Researcher: This site on dCTP deaminase mixes nonpolar side chains with acidic ones and exposed backbone, so a binder has to cover greasy surface without stranding polar groups.

The target sequence is: MSIKSDKWIRRMSEEFGMIDPFEPNQIKEADGKRIISYGTSSYGYDIRCANEFKIFTNINSTIVDPKNFDPKNFVTVEDDCCIIPPNSFALARTVEYFRIPRNVLTVCLGKSTYARCGIIVNVTPFEPEWEGYVTLEFSNTTPLPAKIYAGEGVAQVLFFESDEICETSYKDRNGKYMGQTGVTLPKA

The starting minibinder is: GTKEFTFKNMDAEEVYKYYQDTYPELETEELAARDNYLLFKAGNRVLQAWSPDGKDTTAYRQRLK

How do they meet?

Modeller: All structures and outcomes here are computed from models of the complex, not measured. The binder lays its strands across the target's strands and loops, combining backbone hydrogen bonds with side-chain packing. Each candidate mutates the incumbent, the best binder so far.

Researcher: What do Y60L and K65R do to the starting design?

Modeller: Predicted affinity falls sharply. Originally, Y60 rests on target I83, while K65 forms a salt bridge with target E52 and pairs backbones with target T76. The candidate cannot be placed reliably, so its contacts are unknown, and neither mutation can be singled out.

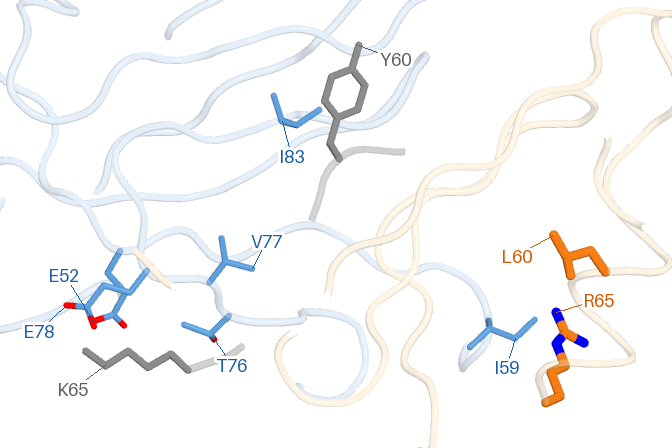
Y60L and K65R overlaid on the earlier pose near target E52, T76 and I83, with old side chains gray, new ones orange and target residues blue. Throughout, dashed lines are the polar contacts of just the one model drawn; only those that persist from model to model count as bonds in the text.

Researcher: What about A32M with R45Y?

Modeller: This is a better predicted binder and becomes the incumbent. In the second strand, A32 only grazes target T57 and N58, whereas methionine reaches target F56 and P85. Position 45 has no lasting contact either way. The added packing may outweigh lost contacts, including R34's hydrogen bond to target N58, but the pair shares the credit.

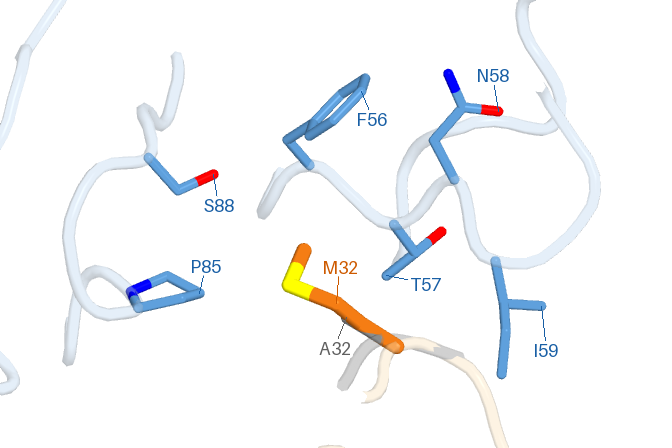
A32M beside target F56, T57, N58 and P85.

Researcher: And L31S with R34Q?

Modeller: Predicted affinity holds level, so the incumbent stays. Serine loses leucine's contact with target V75 but pairs backbones with target N58 as well as I59. Glutamine keeps arginine's hydrogen bond to the target backbone at P86 and drops the one at N87. Gains and losses may cancel.

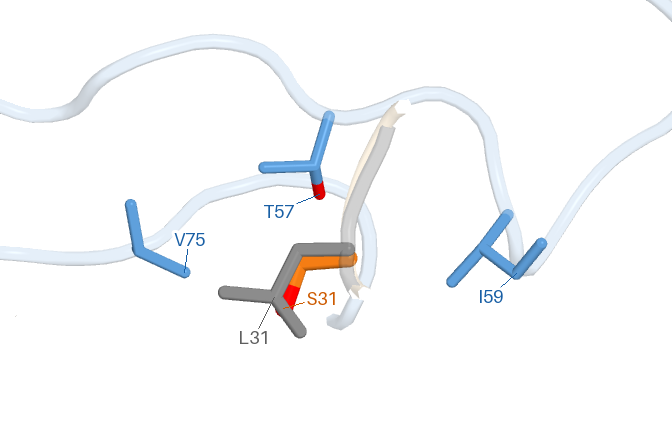
L31S beside target T57, I59 and V75.

Researcher: How do Y37Q and Q48I fare?

Modeller: The modelled interface deteriorates. Y37 covers target P85 and P86, while glutamine reaches only P86. Isoleucine at 48 lies against target I83 and P85, but its side chain cannot replace Q48's hydrogen bond to the I83 backbone. Either loss could matter.

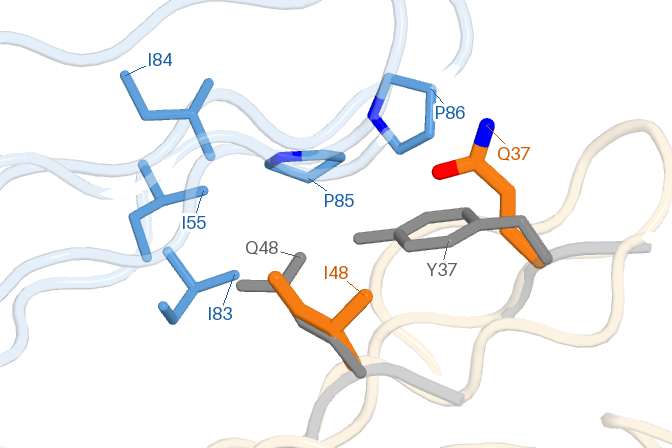
Y37Q and Q48I near target I83, P85 and P86.

Researcher: What does A33V do alone?

Modeller: It is predicted to be harmless but no help, and is not kept. Alanine has no consistent contact, and valine merely brushes target N58, probably burying little extra surface.

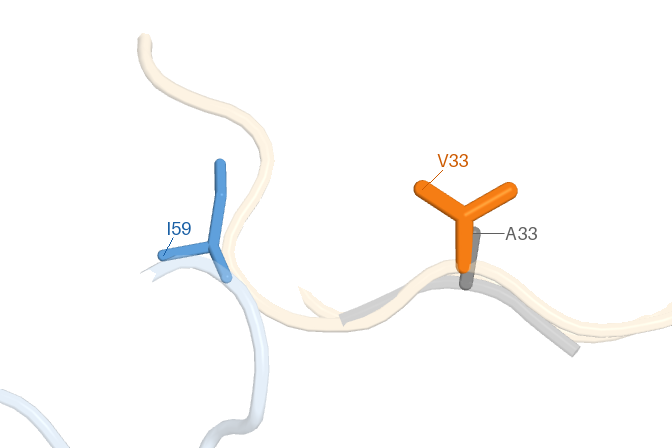
A33V near target I59.

Researcher: And E30L with Y37F?

Modeller: Predicted affinity rises, and both are carried forward. Leucine settles against target I59, which glutamate hardly reaches, a plausible nonpolar match. Phenylalanine covers target P85 and P86 as tyrosine does, suggesting that the hydroxyl is dispensable. Their separate contributions are unknown.

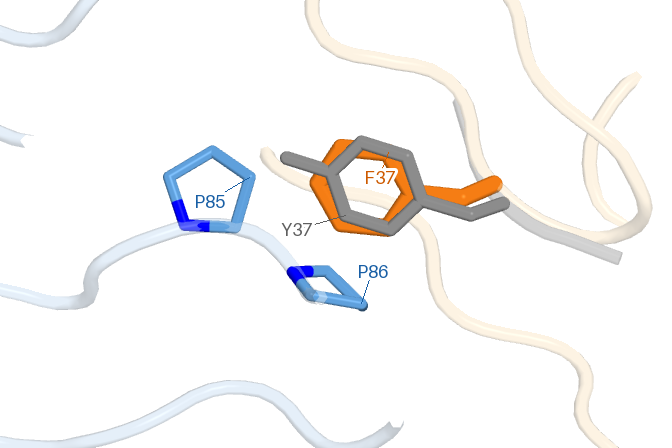
Y37F beside target P85 and P86.

Researcher: What happens with T2E and K41Y?

Modeller: The pair is expected to reduce affinity. Near the binder's N-terminus, T2 hydrogen-bonds to target D79 through backbone and side chain. Glutamate trades these bonds for a salt bridge with target K147, while tyrosine at 41 makes fuller contact with target V75. The gains may not repay the loss, particularly with a new negative charge near an acidic loop.

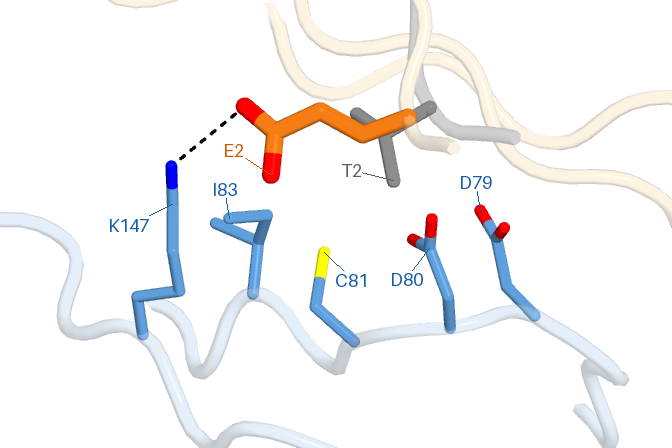
T2E near target D79, D80 and K147.

Researcher: How does A33V behave on the current incumbent?

Modeller: Predicted affinity is again about the same, and alanine stays. Faint contacts with target N58 and I59 give way to a backbone hydrogen bond to N58, which does not directly use valine's side chain.

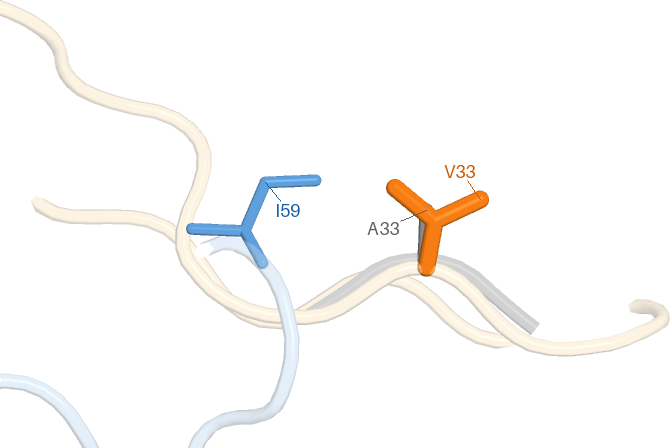
A33V beside target I59.

Researcher: What about M32G and F37V?

Modeller: Together they are predicted to be harmless, though neither is adopted. Glycine gives up methionine's packing against target F56, N58 and P85, and valine holds target P86 but not P85. The contacts do not explain this tolerance, which cautions against treating M32 as essential.

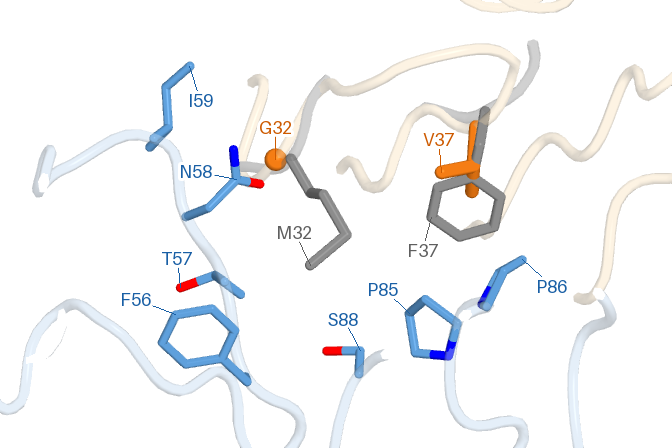
M32G and F37V near target F56, N58, P85 and P86.

Researcher: And K17Q with L39M?

Modeller: The modelled interface is no better or worse. Position 17, in the helix, makes no sustained contact either way. In the third strand, methionine at 39 firms up leucine's glancing contacts with target I55 and P85, apparently to little effect, so the incumbent stands.

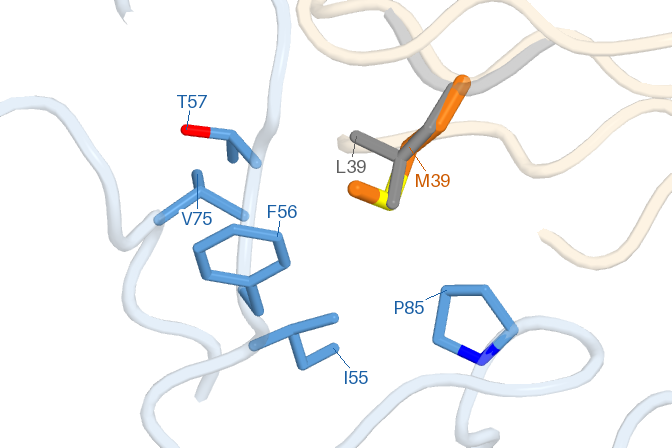
L39M near target I55 and P85.

Researcher: What do L39K and Q62L give?

Modeller: A much poorer predicted binder. Lysine hydrogen-bonds to the backbone of target F56 but brings charge into leucine's largely nonpolar surroundings. Leucine at 62 still touches target V77 and D79, yet loses glutamine's hydrogen bond to the backbone of target C81. Burying a charge or abandoning that backbone group could each be costly.

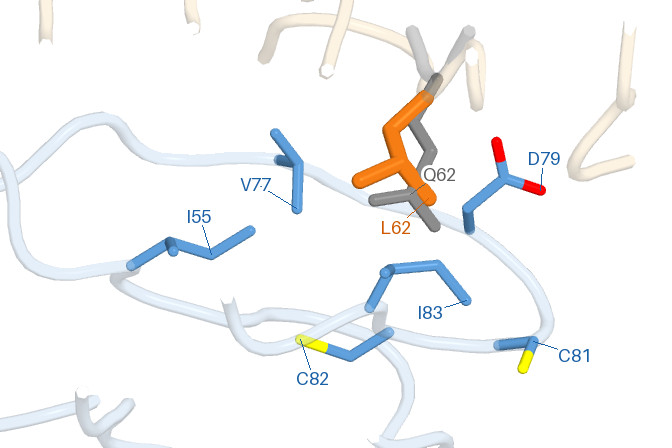
Q62L near target V77, D79 and C81.

Researcher: How about L31D and F37W?

Modeller: Predicted affinity hardly moves, and neither is kept. Aspartate preserves leucine's contacts, including backbone pairing with target N58 and I59. Tryptophan extends beyond the target's prolines 85 and 86 to I83 and P145, but binder Q48 and W50 lose packing against I83 and P86 respectively, perhaps offsetting the gain.

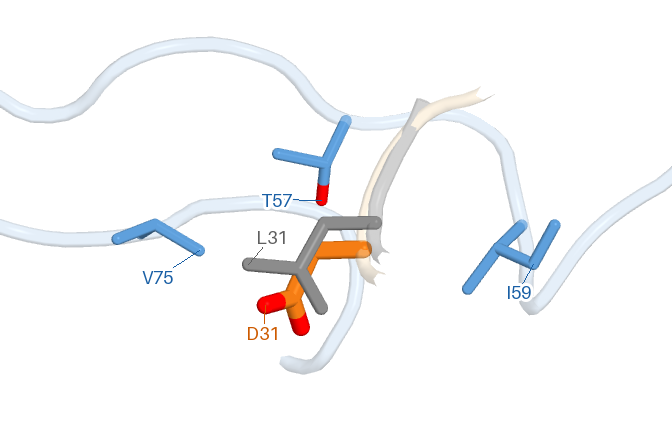
L31D beside target T57, I59 and V75.

Researcher: And T2N with W50F?

Modeller: This candidate is a comparable predicted binder, so the incumbent remains. Asparagine keeps the backbone bond to target D79, loses the side-chain bond and touches target C81. Phenylalanine meets target P86, L144 and P145 as tryptophan does, so a smaller ring seems sufficient.

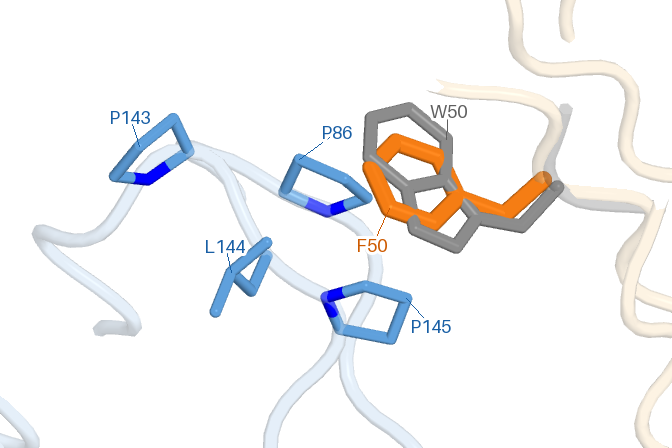
W50F near target P86, L144 and P145.

Researcher: What comes of M32I and L64R?

Modeller: They are predicted to be neutral and are left behind. Isoleucine retains target P85 and exchanges target F56 and N58 for T57. Near the binder's C-terminus, arginine leans on target V75, which leucine only skims. The packing seems rearranged without net benefit.

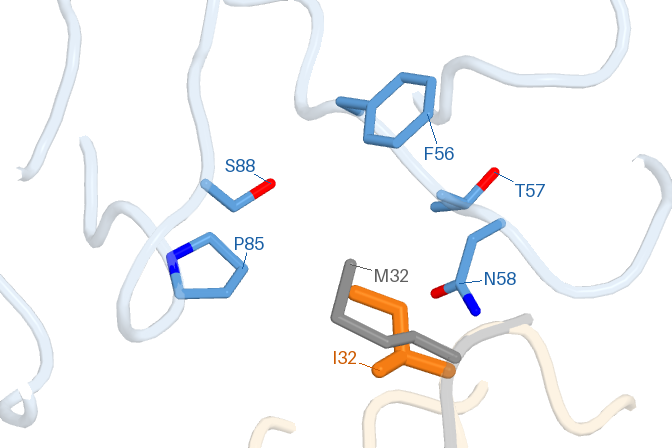
M32I near target F56, T57, N58 and P85.

Researcher: What about L31H with R61P?

Modeller: Expected affinity is essentially unchanged, as is the incumbent. Histidine maintains contact with target T57 and V75 and backbone pairing with target N58 and I59. Proline just reaches target D79, where arginine has no regular contact. Binder T2 loses its bonds to D79, but G1 gains one to target D80, possibly compensating.

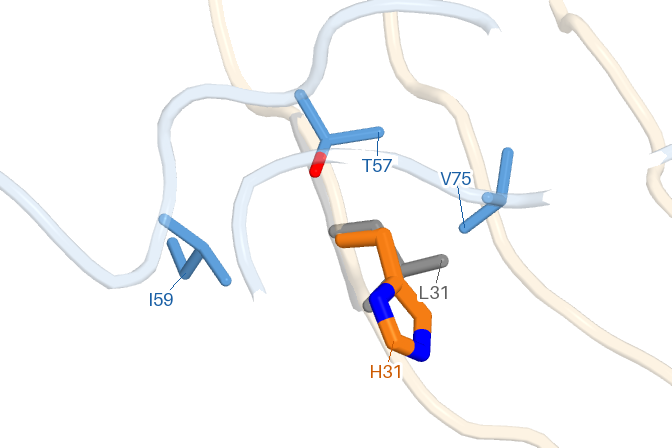
L31H beside target T57, I59 and V75.

Researcher: And F37R with R63V?

Modeller: The modelled interface deteriorates badly. Arginine at 37 keeps target P86 but leaves P85 for P145, and binder M32, Q48 and W50 all lose some packing. Valine preserves backbone pairing with target E78 and adds contact with target D79. A charge on the proline-rich patch is a plausible cause, though it is not isolated.

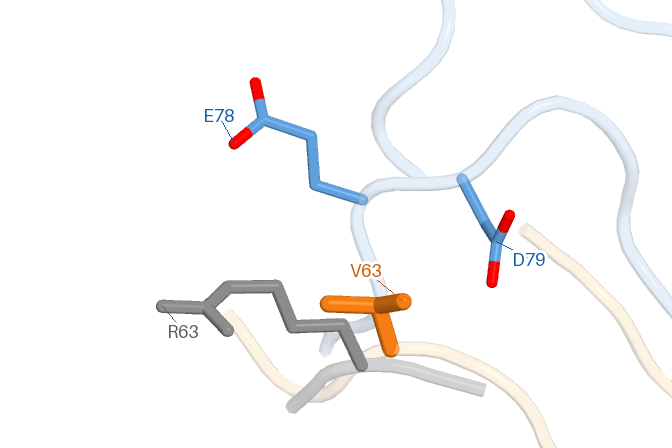
R63V beside target E78 and D79.

Researcher: How do K41R and Y60F fare?

Modeller: They are predicted to be very harmful. In the incumbent, K41 scarcely meets target V75 and Y60 sits against target I83. The candidate has no dependable placement, so contacts cannot explain why such conservative mutations cost so much.

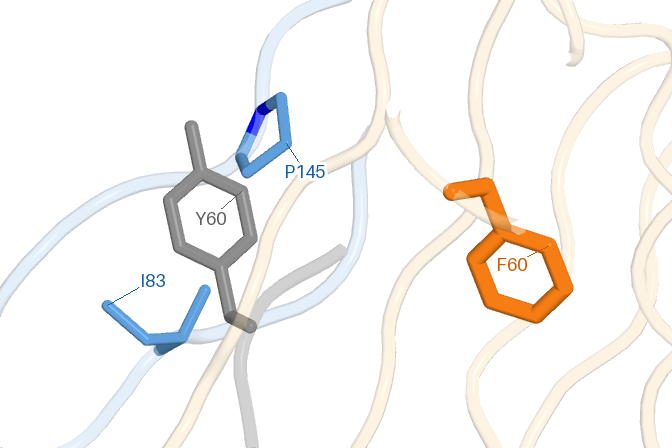
Y60F overlaid on the earlier pose near target I83 and P145.

Researcher: What does R34Q do by itself?

Modeller: It is expected to enhance affinity and is kept. Both side chains hydrogen-bond to the backbone of target P86. Nearby, binder A33 gains a backbone bond to target N58, and M32 shifts from target F56 to T57. The smaller, neutral residue may let the strand settle. Its earlier pairing with L31S shows no gain, so the benefit seems to depend on the surrounding sequence.

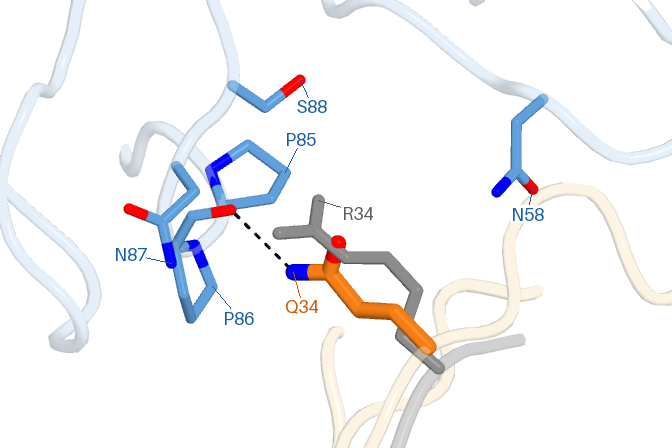
R34Q near target N58, P86 and N87.

Researcher: Which design comes out best overall?

Modeller: The one carrying E30L, A32M, R34Q, Y37F and R45Y. It is a far better predicted binder than the start, with a confidently modelled interface.

Its sequence is: GTKEFTFKNMDAEEVYKYYQDTYPELETELLMAQDNFLLFKAGNYVLQAWSPDGKDTTAYRQRLK

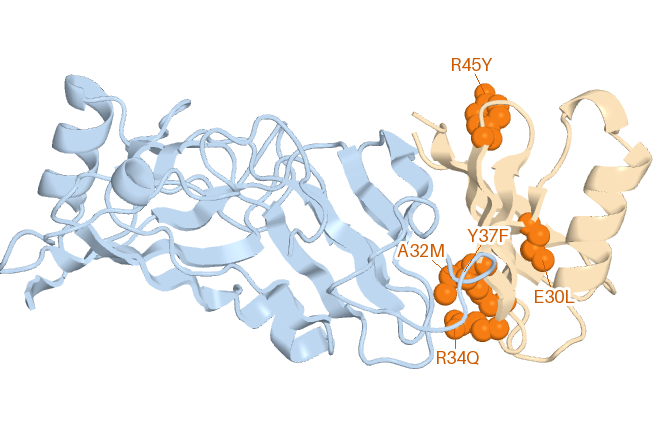
The final complex, with the target pale blue, the binder pale orange and side chains that differ from the start as orange spheres.

Researcher: What does this target want from a binder?

Modeller: The predictions favor nonpolar cover for its hydrophobic patches: leucine at binder position 30 against target I59, a hydrophobic residue at 37 over target P85 and P86, and an aromatic ring at 50 against target L144 and P145. Binder V46 covers target V75 and V77. Y60, on target I83, is prudent to keep, although both substitutions there come paired with another mutation.

They also favor neutral hydrogen-bonding side chains facing exposed backbone, with binder Q34, Q48 and Q62 reaching target P86, I83 and C81. At the ends, a small polar residue at 2 suits target D79, and K65 complements target E52. Binder positions 31, 63 and 65 supply backbone pairing, while 31 to 33 tolerate varied side chains.

Judging from paired mutations, the predictions argue against positive charge at 37 or 39, glutamate at 2, and nonpolar replacements for the glutamines at 48 and 62.